# Side-chain preferences at a nanobody interface with a DUF4176 protein

The surface covered by the nanobody lay on a DUF4176 domain-containing protein from Bacillales. It comprised an acidic loop, a hydrophobic strand and a short polar helix, together with their surroundings.

Target sequence: MNEQFQSRSIDKGNDLLPIGTVLKIDGVEPFIMIYGRKQNQVDGDGKMWDYVGCPYPQGHLSTNTNLFFQHEDIAEVVFKGFETEGELAFRKELDRLLATKDV

Starting nanobody: EVQLVESGGGLVQPGGSLRLSCAASGRTSSINVMAWYRQAPGKGRELVAGITLVGIKWYADSVKGRFTISRDNAKNTLYLQMNSLRPEDTAVYYCVAAVGTSSSSSFYREDFYDYWGQGTLVTVSS

In silico complex, binder last:
Amino acid sequence: MNEQFQSRSIDKGNDLLPIGTVLKIDGVEPFIMIYGRKQNQVDGDGKMWDYVGCPYPQGHLSTNTNLFFQHEDIAEVVFKGFETEGELAFRKELDRLLATKDV
Amino acid sequence: EVQLVESGGGLVQPGGSLRLSCAASGRTSSINVMAWYRQAPGKGRELVAGITLVGIKWYADSVKGRFTISRDNAKNTLYLQMNSLRPEDTAVYYCVAAVGTSSSSSFYREDFYDYWGQGTLVTVSS
């Protein structure tokens, strides 16, 4: 019947997804779980990544489990992470900070 | 240093299968990413598939569903199982490796990969 609380094919929308979201990236195996947002990759060109994730269910074990990706890379949201007032407030703060880039 | 030696290439009919292997030797403990690139005659090199030390895998659209990448960390060996081969899969296949952290764009950048094998030829004759 309804699988809204466990798993569904979800429109990813335009907003940043919450920490704990499990998703698919096109062409990538396994599922990826978001554990960081709006971060720079070490040894990168200062590029800002929308997300850093790790394989699900293995989780973050070391730098070798990291996968940096952008919102546009997401093919499917399998499970949307837990949203609290704190998460929503932090998302607004991230939006505010990023609006200062004006591009 | 790291040395990568490919094997398993050859001549095969369309619809057939081949399994490529790549043995890594030397200072392999720092390697995170291993992958296969290929270069068809007169073409540039392109990513085929890759895999991290922890089993995150990615595939080019052109091979998804037909090729399977795998890795035996104990043997420092990378594999590519190629099924349902087509004439357009004809190419020199290179084993490559990188120490860097993975991103959605780094998989496709040739300069991300620190070590390259000499290649093994796969010919799919029509």

Residues were numbered sequentially along each chain, without an antibody numbering scheme. The binder's CDR2 made backbone hydrogen bonds to the target loop spanning Ile25 to Pro30, CDR3 paired with the target strand from Leu67 to Phe69, and CDR1 and CDR2 met the target helix at Asn64. All structures and changes in binding were computed, and none was measured in the laboratory. Each step mutated the best design so far, termed the incumbent, and was compared with it.

## The strand, the helix and the acidic loop

The first step changed binder Ser102, whose backbone bonded to that of target Phe68, to Gln. With this mutation, the predicted complex was essentially no different in strength, and the starting design remained the incumbent. Gln102 bonded to the backbone of target Asn64 and Asn66 and lay against Leu67, perhaps only offsetting the loss of the Phe68 bond.

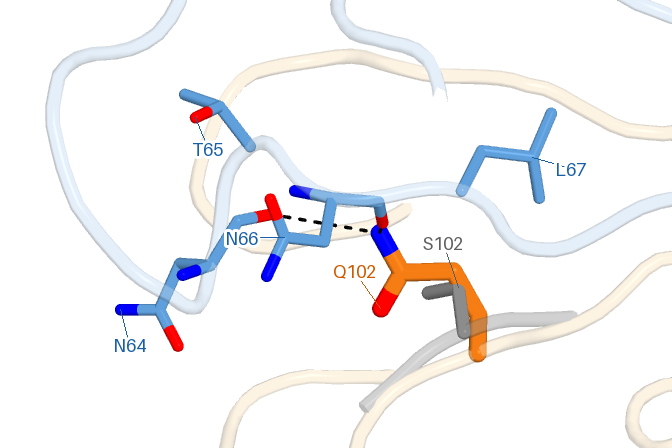
Binder Ser102 to Gln, with the old side chain in gray, the new one in orange, and target Asn64, Thr65, Asn66 and Leu67 in blue. In every panel, a dashed line is a polar contact in that particular model; some don't hold up in repeat predictions, and the text doesn't count them.

Binder Asn32 to Tyr was next combined with Lys57 to Arg. Asn32 had rested against target Asn64, and Lys57 had paired with the backbone of target Glu29. In predicted binding, the combination fell behind the incumbent and was discarded. The variant could not be placed reliably, so its contacts offered no explanation.

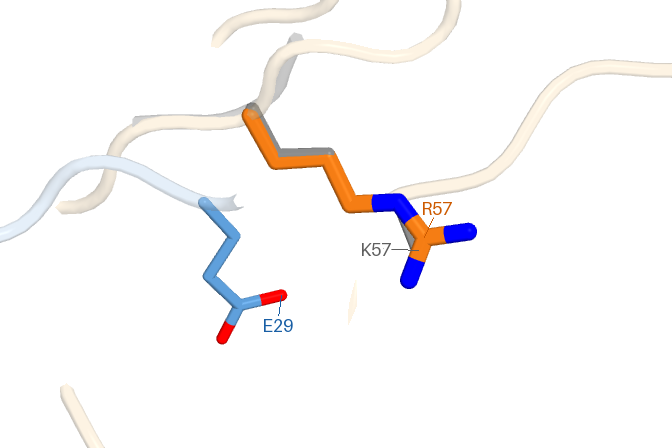
Binder Lys57 to Arg near target Glu29, superimposed on the earlier design's pose.

The same contacts were at stake when binder Asn32 to Tyr was paired with Lys57 to Ile. Modelled binding dropped, and the incumbent stood. The binding geometry was again uncertain. Tyr32, common to both variants, was a plausible cause, although neither isolated it.

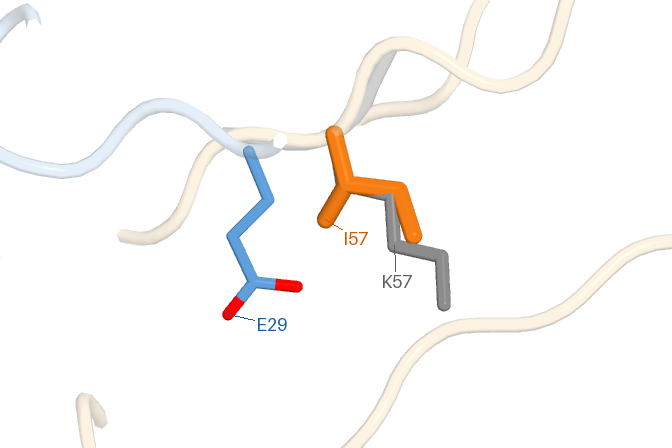
Binder Lys57 to Ile near target Glu29, superimposed on the earlier design's pose.

Binder Trp58, which lay against target Val28, was then mutated to Lys. Predicted recognition of the target improved, and this variant became the incumbent. Lys58 bonded to the backbone of target Asp26 and touched Gly27, while binder Thr101 and Ser102 gained contacts with target Asn66. Removing the bulky indole may have let the binder settle more comfortably.

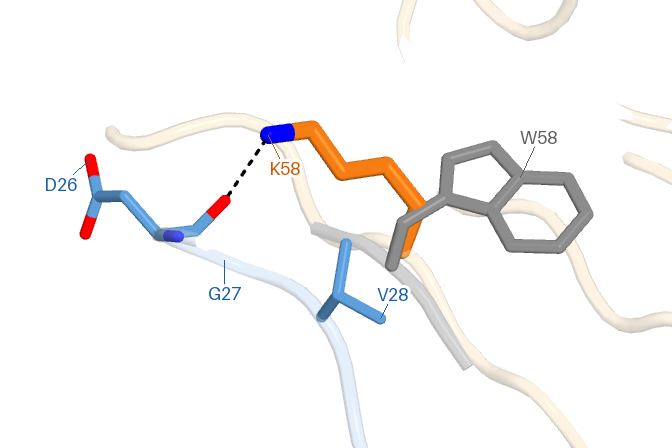
Binder Trp58 to Lys beside target Asp26, Gly27 and Val28.

The following step joined binder Lys58 to Gln with Ser102 to Ile. The lysine had contacted target Asp26 and Gly27, and the serine target Asn66 and Phe68. When both were replaced, the computed complex was about as tight as before, and neither mutation was kept. Gln58 bonded to the target loop's backbone, and Ile102 exchanged the Asn66 bond for contact with target Leu67, possibly an even trade.

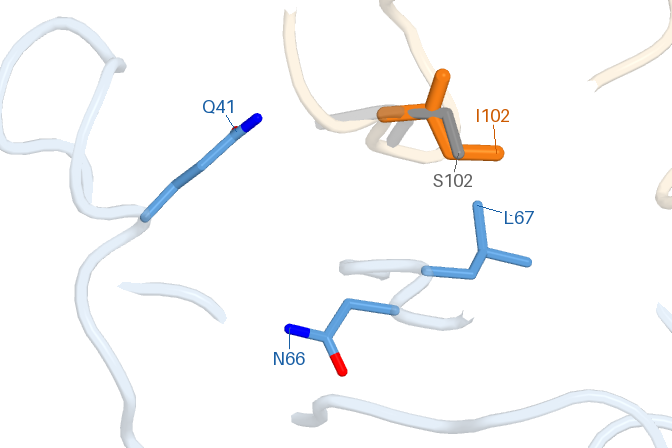
Binder Ser102 to Ile with target Gln41, Asn66 and Leu67.

Binder Ser104 to Val altered a residue that paired with the backbone of target Phe68, touched Phe69 and hydrogen-bonded to Asp73. In terms of predicted binding, this was an improvement over the incumbent and was carried forward. Valine gave up the Asp73 hydrogen bond but kept the other contacts and reached target Ile25 and Leu67. A compact nonpolar side chain probably suited these hydrophobic neighbors better than a hydroxyl did.

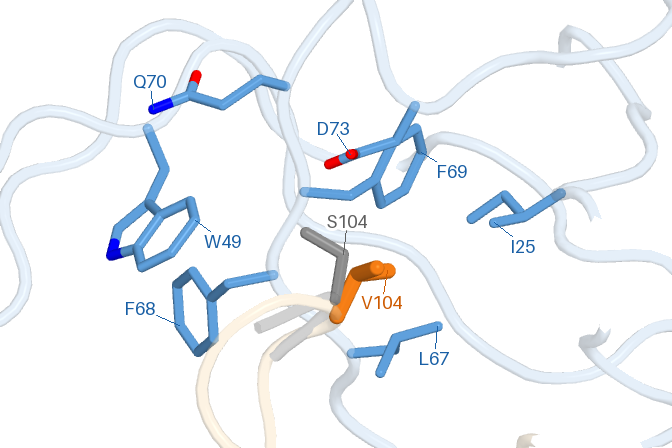
Binder Ser104 to Val among target Ile25, Leu67, Phe68, Phe69 and Asp73.

Binder Lys58, then bonded to the backbone of target Asp26 and touching Val28, was shortened to Ala. Computed binding stayed level, and lysine was retained. Alanine only grazed target Gly27 and Val28, suggesting that the earlier gain owed more to losing tryptophan than to any contact made by lysine.

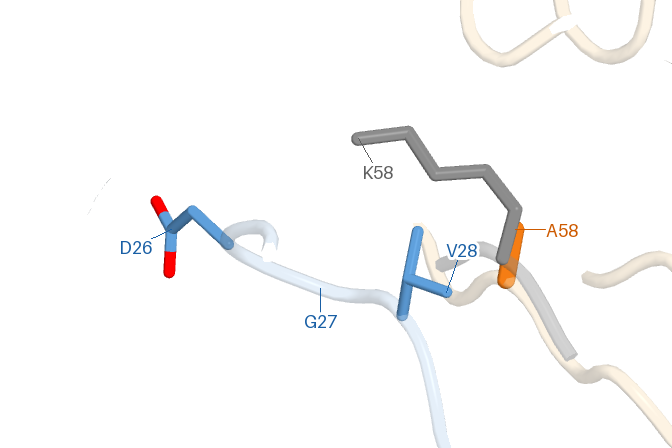
Binder Lys58 to Ala beside target Asp26, Gly27 and Val28.

## Side chains along the paired backbones

Binder Ser103, which sat against target Trp49 and Phe68, was mutated to Arg. In this variant, predicted recognition was far poorer than in the incumbent, which stood. Arg103 bonded to target Gln41 and still touched Trp49, but it lost Phe68, and binder Ser102 lost its bond to target Asn66. The long, charged side chain probably fitted this aromatic surface badly and disturbed the adjacent residues.

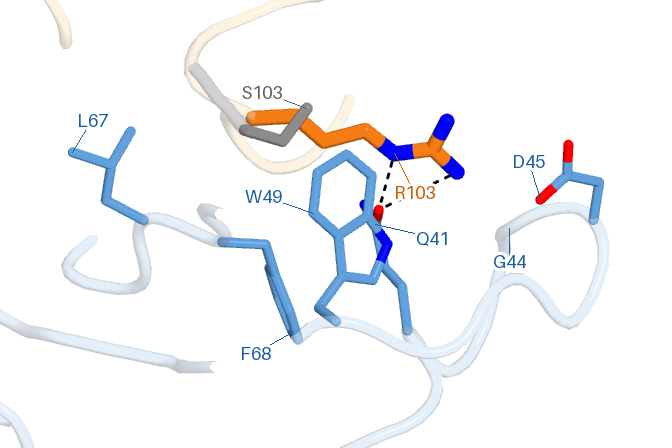
Binder Ser103 to Arg with target Gln41, Trp49, Leu67 and Phe68.

Binder Tyr59 to Trp and Ser102 to Pro were tried together. Tyr59 had bonded to the backbone of target Gly27, and Ser102 to that of target Asn66 and Phe68. When the pair was introduced, the predicted complex was tighter, and both mutations entered the incumbent.

Trp59 kept its backbone bond and spread over target Gly27, Val28 and Glu29. Pro102 kept the Phe68 bond and met target Leu67, although the Asn66 bond disappeared, as did a salt bridge between binder Lys64 and target Asp26. The broader aromatic ring or a stiffer CDR3 could have helped, but their contributions were not separated.

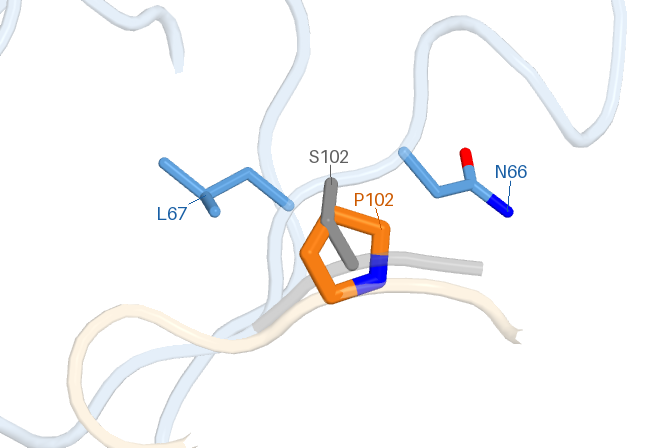
Binder Ser102 to Pro beside target Asn66 and Leu67.

Binder Lys57 to Glu was then coupled with Val104 to Trp. By this stage Lys57 formed a salt bridge with target Glu29, while Val104 lay among target Ile25, Leu67, Phe69 and Asp73. For modelled binding, this was a large setback, and both mutations were dropped. Glu57 kept only its backbone bond, Trp104 lost target Leu67 and Phe69 while bonding to Asp26, and binder Trp59 no longer lay against the loop. Charge repulsion at 57, crowding at 104, or both may have been responsible.

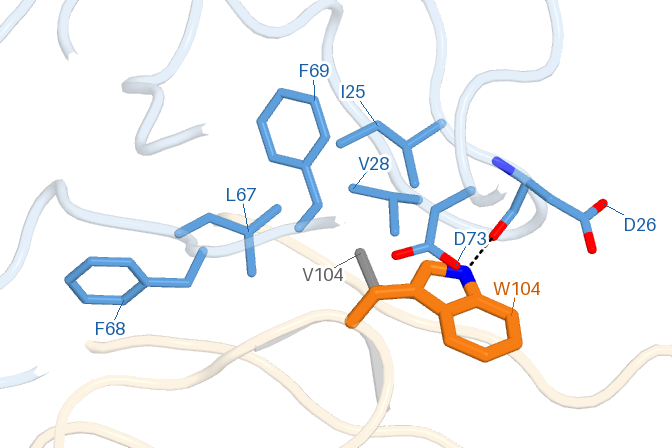
Binder Val104 to Trp among target Ile25, Asp26, Leu67, Phe69 and Asp73.

Binder Lys57 to Arg, now made alone, again replaced the salt-bridge partner of target Glu29. Predicted binding held roughly steady, leaving the incumbent in place. Arg57 retained only the backbone bond, implying that the salt bridge contributed little. This also strengthened the suspicion against Tyr32 in the earlier pairing, though the background differed.

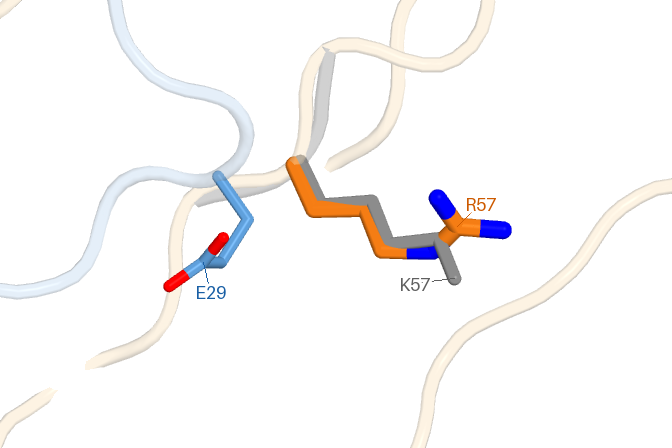
Binder Lys57 to Arg beside target Glu29.

Binder Ile56, nestled against target Pro55 and Leu67, was enlarged to Trp. Computed recognition of the target was much poorer, and isoleucine stayed. Trp56 added contacts with target Val28, Glu29, Pro30, Ile32 and Cys54 and bonded to the Thr65 backbone, yet binder Asn32 and Leu53 both parted from target Asn64. The large ring may have gained its contacts by levering the binder off the helix.

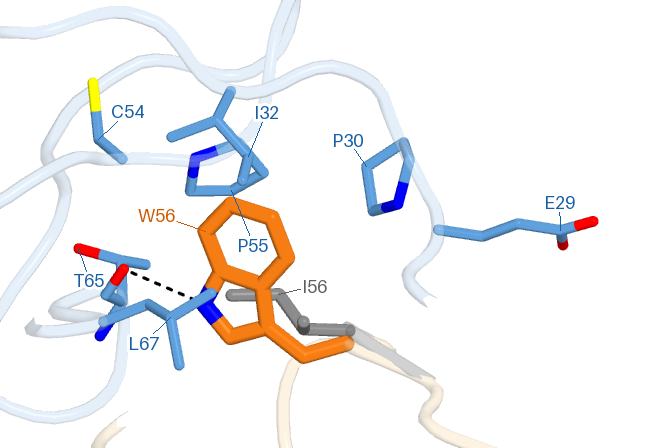
Binder Ile56 to Trp among target Glu29, Pro30, Ile32, Cys54, Pro55, Thr65 and Leu67.

## Target Asn64 and the surrounding interface

Binder Leu53, which leaned on target Asn64, was mutated to Ser. With this change, the modelled complex was about equally tight, and leucine was kept. Ser53 hydrogen-bonded to the same asparagine, so a polar contact apparently substituted for a nonpolar one.

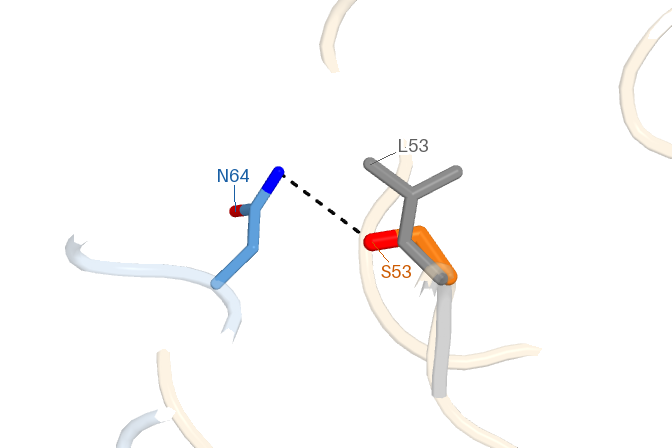
Binder Leu53 to Ser beside target Asn64.

Binder Lys57 to Asn removed the positive charge facing target Glu29. In predicted binding, it was neither a gain nor a loss, and it was not adopted. The backbone bond survived without the salt bridge, again suggesting that the main chain supplied the useful contact.

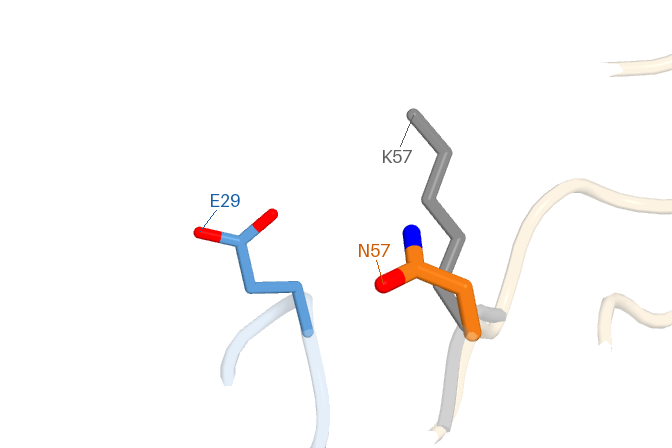
Binder Lys57 to Asn beside target Glu29.

Binder Leu53 to Tyr was combined with Gly55 to Ala. The leucine had contacted target Asn64, whereas the glycine only skirted target Glu29 and Pro30. Expected binding stayed level, and the incumbent was unchanged. Both replacements reproduced the old contacts, so these positions seemed to have some room to spare.

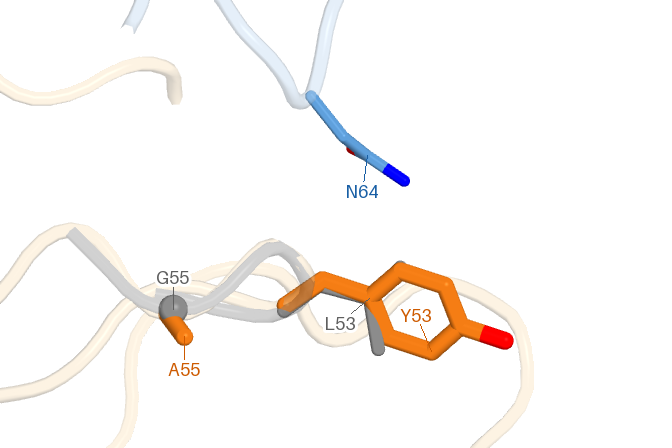
Binder Leu53 to Tyr and Gly55 to Ala, with target Asn64.

Another step paired binder Lys58 to Arg with Pro102 to Val. Lys58 had engaged target Asp26, Gly27 and Val28, and Pro102 target Leu67 and Phe68. Predicted recognition was poorer than in the incumbent, and the variant was set aside. Arg58 lost target Gly27, while Val102 preserved the proline's contacts. Binder Ile56 lost target Leu67, and binder Thr101 exchanged target Asn66 and Phe68 for a bond to Gln41. A less constrained CDR3 was one possible cause, but neither mutation was tested alone.

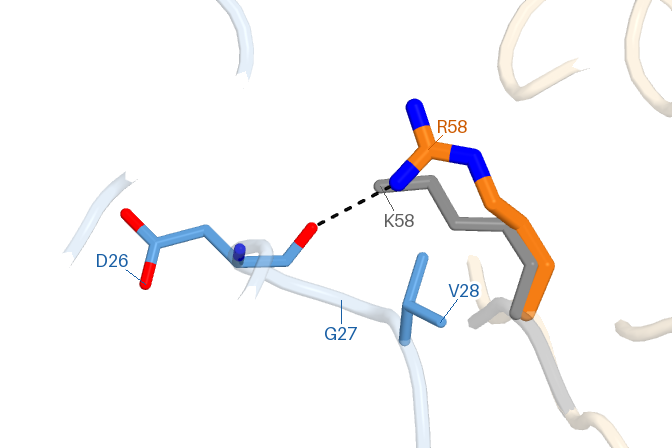
Binder Lys58 to Arg beside target Asp26, Gly27 and Val28.

Binder Asn32, still resting against target Asn64, was mutated to Thr. Predicted binding fell, and asparagine was retained. Thr32 scarcely reached Asn64, probably because its shorter, branched side chain could not span the gap.

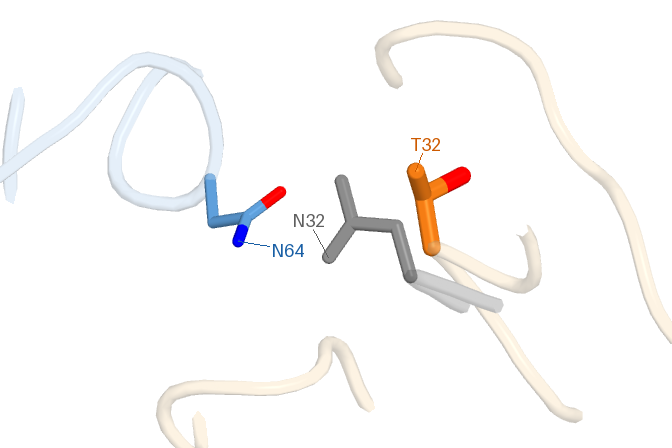
Binder Asn32 to Thr beside target Asn64.

## The interface as a whole

The best design carried Trp58 to Lys, Tyr59 to Trp, Ser102 to Pro and Ser104 to Val. Its predicted binding was far better than that of the starting nanobody, although the interface was modelled with only moderate confidence.

Final nanobody: EVQLVESGGGLVQPGGSLRLSCAASGRTSSINVMAWYRQAPGKGRELVAGITLVGIKKWADSVKGRFTISRDNAKNTLYLQMNSLRPEDTAVYYCVAAVGTPSVSSFYREDFYDYWGQGTLVTVSS

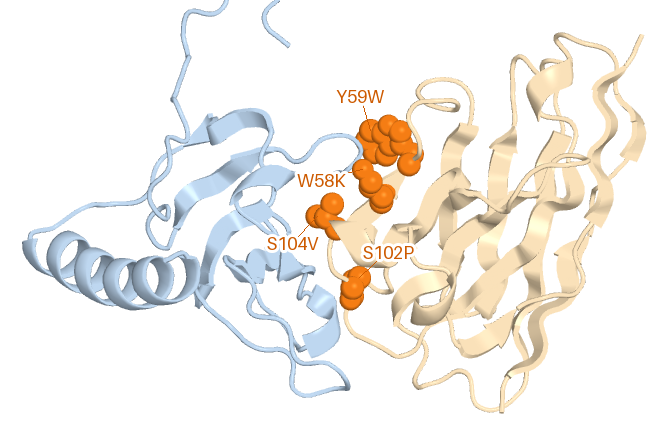
The final complex, with the target in pale blue, the binder in pale orange and side chains that differ from the start as orange spheres.

The predictions favored a binder that paired its backbone with the target's, through positions 57 and 59 at the acidic loop and 102 and 104 at target Phe68. Around these bonds they preferred compact side chains: nonpolar Val104 in the hydrophobic patch, Ile56 against target Pro55 and Leu67, small Ser103 against target Trp49, and the amide of Asn32 at target Asn64. Aromatic Trp59 and rigid Pro102 were favored as a pair. Binder position 58 did better with lysine or alanine than with tryptophan, position 53 accepted varied side chains, and position 57 did not need its salt bridge.

The predictions argued against tryptophan at binder position 56, arginine at 103 and the combination of Glu57 with Trp104, and less sharply against replacing Asn32 or pairing Arg58 with Val102. Each of the largest predicted losses involved a bulky side chain and the disruption of contacts elsewhere, so added bulk was best avoided where a small residue already fitted.